The target is a rhodanese-related sulfurtransferase from Halorientalis.

Target sequence: MSNTDIEAVEVARRLETDDAAELFVLDVRKERDYAQRRIPESTNVPVYEDLLQYDYSGLENHLDELPENEEIAVVCKAGVTSARAAEFLRAQGFEAKSVRNGMHAWGRVDHDMQ

Starting antibody Fv, with the heavy (H:) and light (L:) chains each numbered sequentially: VH: QVQLVQSGAEVKKPGASVKVSCKASGYTFTFSMIQWVRQAPGQGLEWMGEIFPGNGDTEYTENFKDRVTMTRDTSTSTVYMELSSLRSEDTAVYYCARDSEDYPTYYVFDVWGQGTLVTVSS VL: DIQMTQSPSSLSASVGDRVTITCGASENINSLLNWYQQKPGKAPKLLIYGASSLEDGVPSRFSGSGSGTDFTLTISSLQPEDFATYYCQNGYSSPVTFGQGTKVEIK

Every structure and outcome here comes from a computer prediction of the interface, and none from an experiment.

## H:Pro104

What does H:Pro104→Ser do in CDR-H3?

The mutant is expected to be a stronger binder and becomes the current lead. Proline only grazes target Asp33, whereas serine hydrogen-bonds to it and packs against Arg29, Asp33 and Tyr48. A small hydrogen-bond donor seems to suit this polar spot, even though H:Tyr106 loses its bond to Arg29.

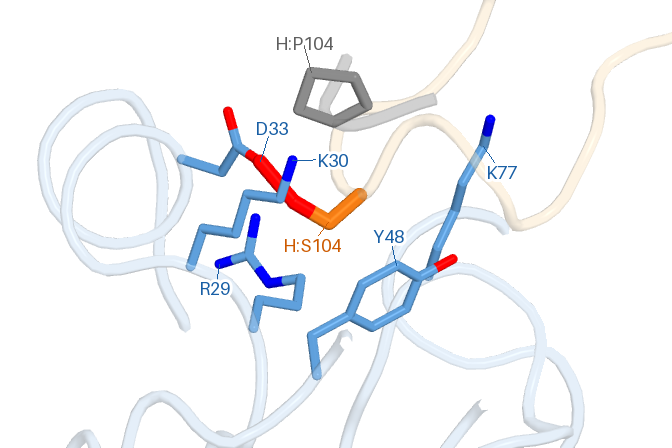
H:Pro104→Ser beside Arg29, Asp33 and Tyr48, with the old side chain gray, the new one orange and target residues blue. Dashes in these pictures mark polar contacts in a single prediction; the discussion ignores those that don't recur across predictions.

## H:Met33 and H:Asp99

What happens when H:Met33→Thr and H:Asp99→His are combined?

A much weaker binder is expected, and the mutant cannot be placed reliably on the target. In the current lead, the methionine rests on target Asn101 and His104, while the aspartate forms a salt bridge with Lys77 and a hydrogen bond with His104. Losing that charge pair is a plausible cause, but the two substitutions cannot be separated.

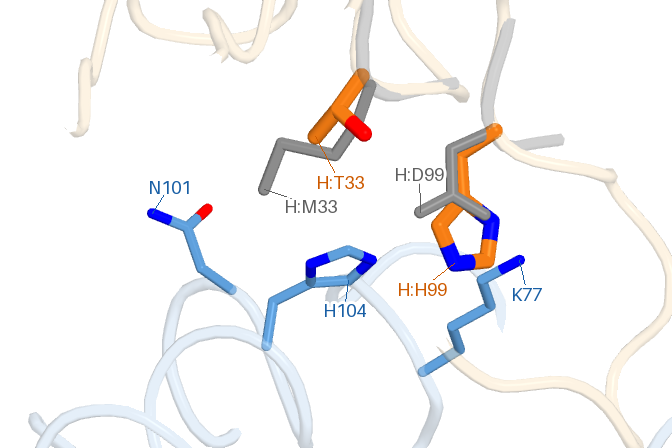
H:Met33→Thr and H:Asp99→His laid onto the earlier pose, near target Lys77, Asn101 and His104.

## H:Asp57

How does H:Asp57→Glu fare in CDR-H2?

It is expected to be a weaker binder. Glutamate keeps the salt bridge to target Arg100 and the hydrogen bond to Asn101, and adds packing on Asn101. However, H:Met33, H:Asn55 and H:Glu101 each lose a packing contact, so the extra length may unsettle the surrounding fit.

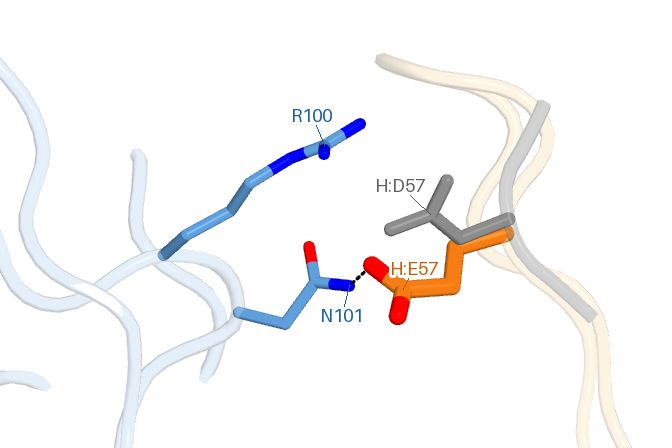
H:Asp57→Glu with target Arg100 and Asn101.

## H:Ser100

Does H:Ser100→Asn make a difference?

Predicted binding is about the same, and the current lead stays. Both residues hydrogen-bond to target Lys77 through their own backbone, which probably explains why the side chain matters little here.

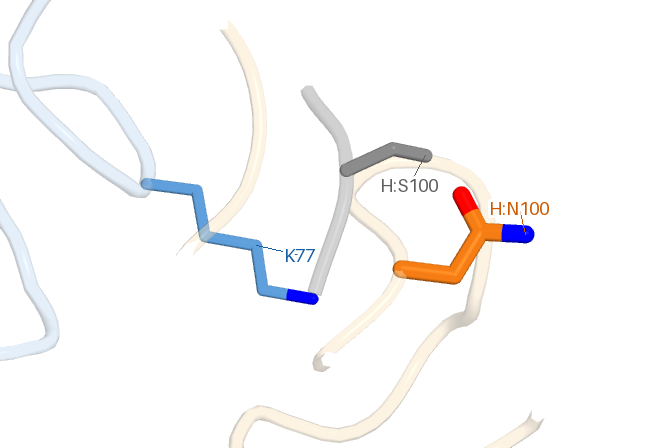
H:Ser100→Asn next to target Lys77.

## H:Glu59

What comes of H:Glu59→Asp?

The mutant is expected to bind about as well as the current lead and is not kept. The shorter acid still packs on target Arg108 but loses the salt bridge to it, suggesting that this charge pair is dispensable.

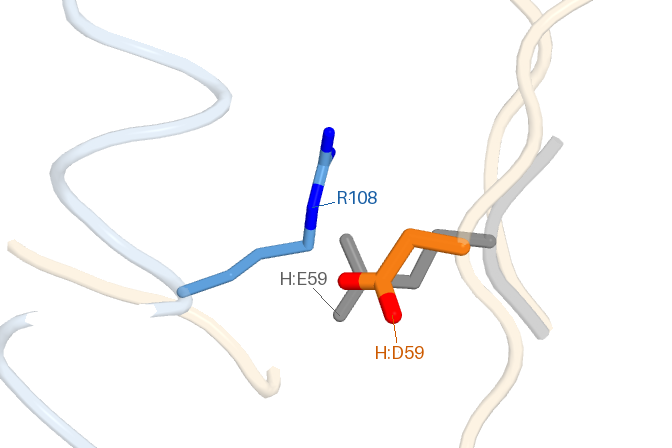
H:Glu59→Asp next to target Arg108.

## H:Ser104

What is the effect of H:Ser104→Arg?

The expectation is a weaker binder. Serine's hydrogen bond to target Asp33 and its packing on Arg29 and Tyr48 give way to glancing contact with Asp33 and Lys77. Arginine could in principle pair with Asp33, but it seems too long for a site that is also bordered by positive charges.

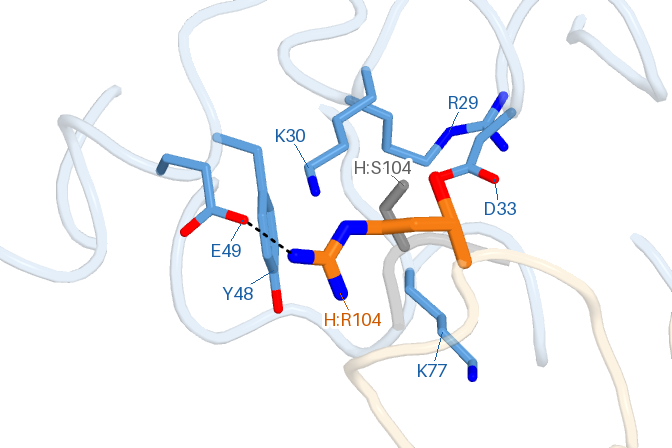
H:Ser104→Arg among target Arg29, Asp33, Tyr48 and Lys77.

## H:Met33

How does H:Met33→His play out in CDR-H1?

Little change in binding is predicted, so methionine stays. Histidine keeps the packing on target His104 and gives up that on Asn101, apparently at little cost.

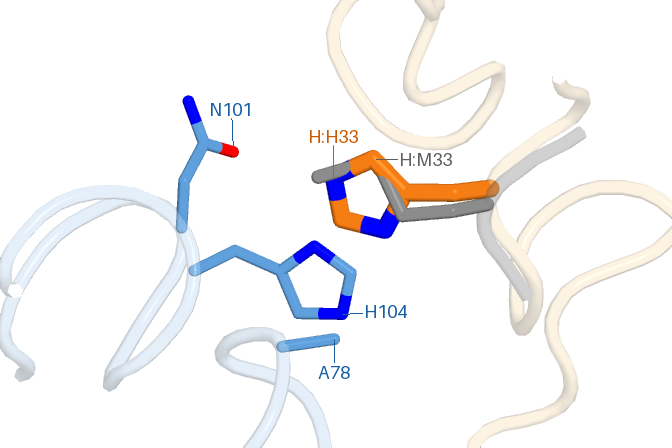
H:Met33→His near target Ala78, Asn101 and His104.

## H:Glu59 and L:Ser94

What do H:Glu59→Met and L:Ser94→Asp do together?

The pair is expected to give a stronger binder, and both substitutions enter the current lead. Methionine packs on target Arg108 without glutamate's salt bridge. In CDR-L3, serine only brushes Arg108 and His111, while aspartate packs against Arg108. Enclosing the arginine from both chains may help, though neither substitution can be credited alone.

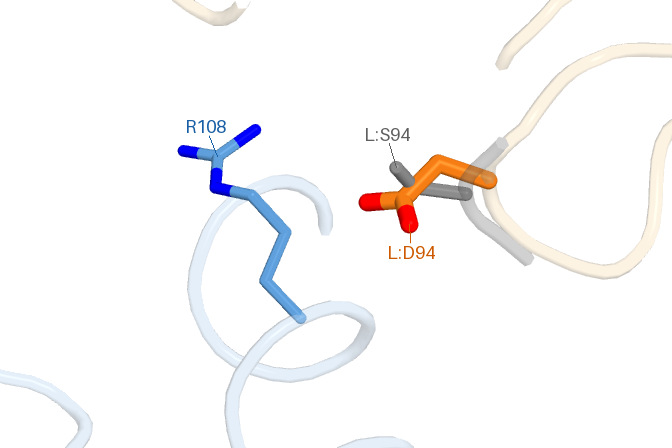
L:Ser94→Asp beside target Arg108.

## H:Asp102

What follows from H:Asp102→Lys, a charge reversal in CDR-H3?

This mutant, expected to be a stronger binder, takes over as the current lead. Aspartate makes only slight contact with target Lys30 and Leu52, and lysine equally little with Tyr48 and Leu52. Elsewhere, H:Phe52 loses its packing on Ala78. These contacts do not explain the gain.

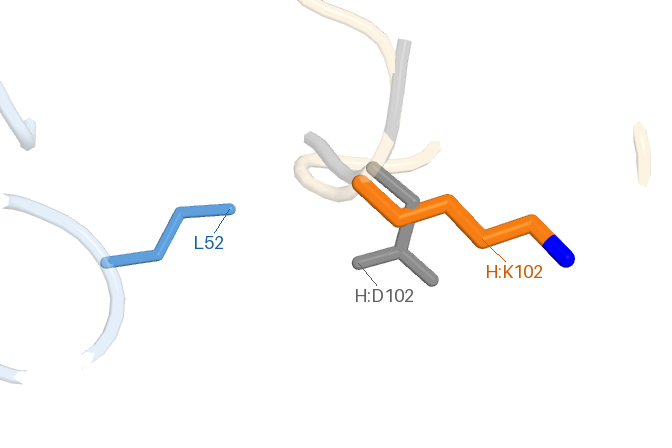
H:Asp102→Lys near target Leu52.

## H:Ser104 again

Where does H:Ser104→Asn leave the design?

It is expected to be a far weaker binder. Asparagine packs on target Arg29, Asp33 and Tyr48, but lacks the hydrogen bonds that serine now makes to Asp33 and the Lys30 backbone. Nearby, H:Tyr106 loses contact with Arg37, Lys77 and His104. Polarity alone seems insufficient, with serine's size and geometry probably setting the loop's fit.

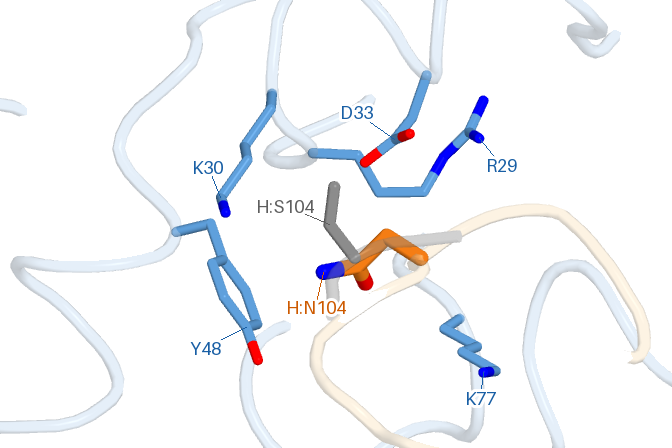
H:Ser104→Asn among target Arg29, Lys30, Asp33 and Tyr48.

## H:Thr105

Does H:Thr105→Ile change anything?

Binding is expected to be essentially unchanged, and threonine is retained. Both residues pack on target Asp33 and use their backbone to hydrogen-bond to Asp33 and Lys77, so the threonine hydroxyl appears unnecessary.

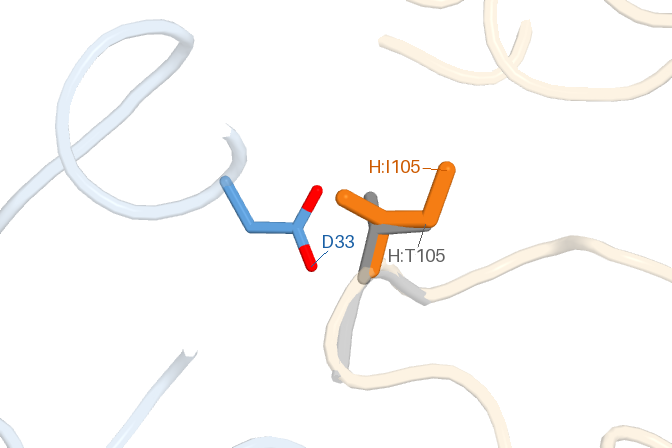
H:Thr105→Ile against target Asp33.

## H:Asp57 again

What about H:Asp57→Thr?

Here a weaker binder is expected. Threonine preserves the hydrogen bond to target Asn101 and packs against it, but cannot form the salt bridge to Arg100. Taken with the glutamate mutant, this suggests that the position needs both a negative charge and a short reach.

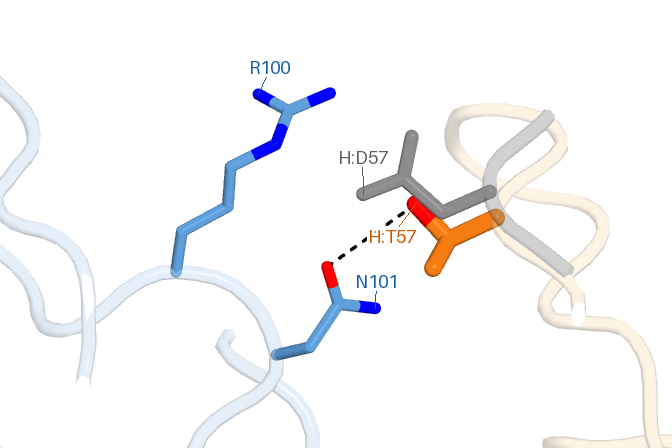
H:Asp57→Thr with target Arg100 and Asn101.

## H:Thr105 again

How does H:Thr105→Val compare with the current lead?

The mutant is expected to be a much weaker binder. Valine keeps the packing on target Asp33 and the backbone bond to Lys77, but the backbone bond to Asp33 disappears. L:Ser53 also loses its hydrogen bond to Arg32, while L:Asp94 gains a salt bridge to Arg108. Isoleucine lacks a hydroxyl too and is tolerated, so a shifted pose is a likelier cause, though the size of the drop remains unexplained.

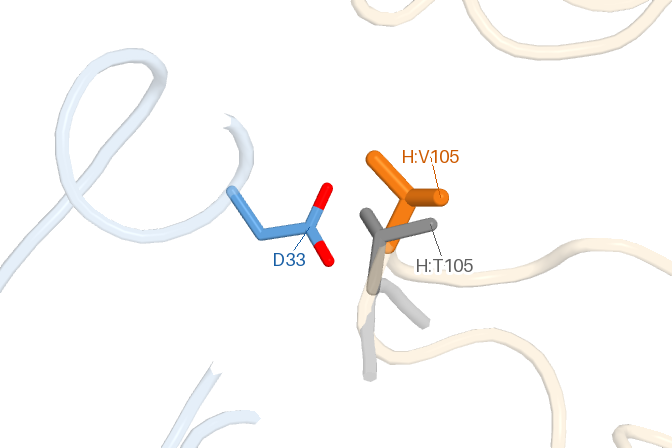
H:Thr105→Val against target Asp33.

## H:Asp99 and H:Ser104

What results from pairing H:Asp99→Tyr with H:Ser104→Val?

A far weaker binder is expected, with no dependable binding arrangement. Tyrosine cannot reproduce aspartate's salt bridge to target Lys77, and valine has no hydroxyl to bond with Asp33 or the Lys30 backbone. Either loss, or both, could be responsible.

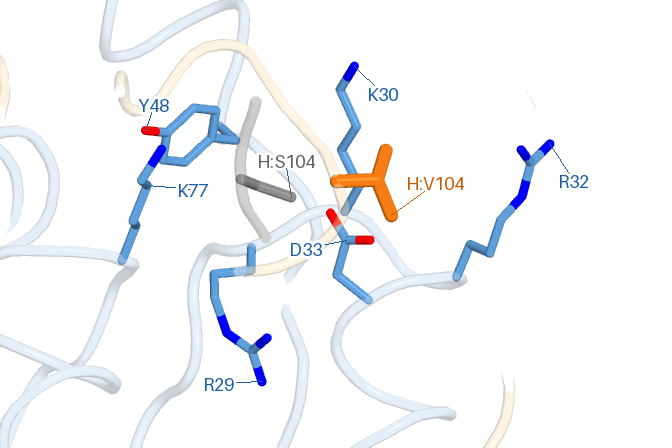
H:Ser104→Val laid onto the earlier pose, near target Arg29, Lys30, Asp33 and Tyr48.

## L:Asp94

What does L:Asp94→Trp do in CDR-L3?

It is expected to be a stronger binder and becomes the current lead. Aspartate packs only on target Arg108, whereas tryptophan covers both Arg108 and His111. H:Met59 also gains packing on His104 and Ala105, and H:Asp57 on Asn101. A broad aromatic ring can lie against arginine and histidine side chains, which probably suits this helix better than a small acid does.

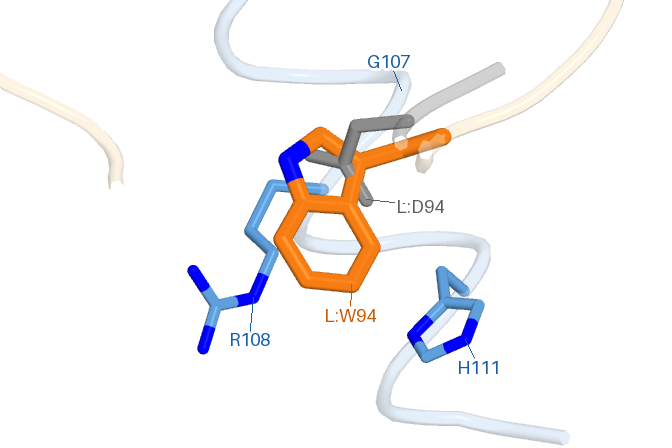
L:Asp94→Trp beside target Gly107, Arg108 and His111.

## The final design and what the target favors

The best design overall carries H:Pro104→Ser, H:Glu59→Met, H:Asp102→Lys and L:Ser94→Trp. It has a confidently modelled interface and is expected to be a far stronger binder than the starting antibody.

Final sequence: VH: QVQLVQSGAEVKKPGASVKVSCKASGYTFTFSMIQWVRQAPGQGLEWMGEIFPGNGDTMYTENFKDRVTMTRDTSTSTVYMELSSLRSEDTAVYYCARDSEKYSTYYVFDVWGQGTLVTVSS VL: DIQMTQSPSSLSASVGDRVTITCGASENINSLLNWYQQKPGKAPKLLIYGASSLEDGVPSRFSGSGSGTDFTLTISSLQPEDFATYYCQNGYSWPVTFGQGTKVEIK

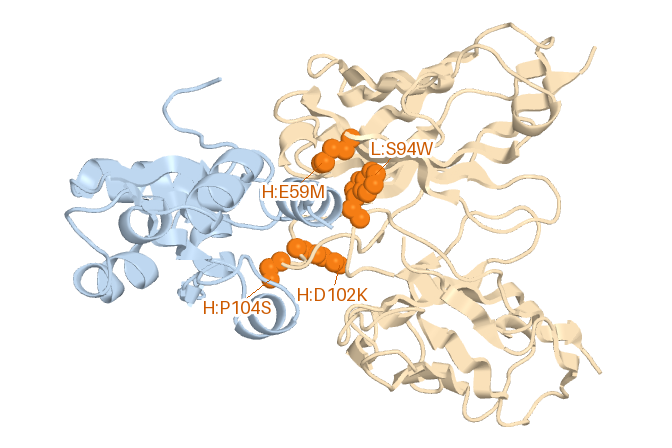
The final complex, with the target pale blue, the binder pale orange and the side chains that differ from the start as orange spheres.

The predictions favor a closely fitted CDR-H3 around target Lys77 and Asp33. Lys77 receives backbone hydrogen bonds from H:Asp99, H:Ser100, H:Tyr103 and H:Thr105, plus a salt bridge from H:Asp99. That acid looks worth keeping, although it is only ever replaced alongside another substitution. At H:104 the preference is for serine, whose small hydroxyl side chain fits by Asp33 and the Lys30 backbone.

At H:57, the short acid aspartate is favored for target Arg100 and Asn101. The helix bearing target His104, Arg108 and His111 appears to reward packing, with tryptophan at L:94 and, less certainly, methionine at H:59, while H:Glu62 supplies a salt bridge to Arg108. Lysine is preferred to aspartate at H:102 for reasons the contacts do not reveal. Among untested positions, H:Phe31 covers target Val80 and Arg84, H:Tyr106 and H:Tyr107 pack on His104, and the light chain holds Gln36 and Arg37.

Histidine at H:33, asparagine at H:100 and isoleucine at H:105 are tolerated without predicted gain. The predictions argue against larger side chains at H:104, glutamate or threonine at H:57, and valine at H:105.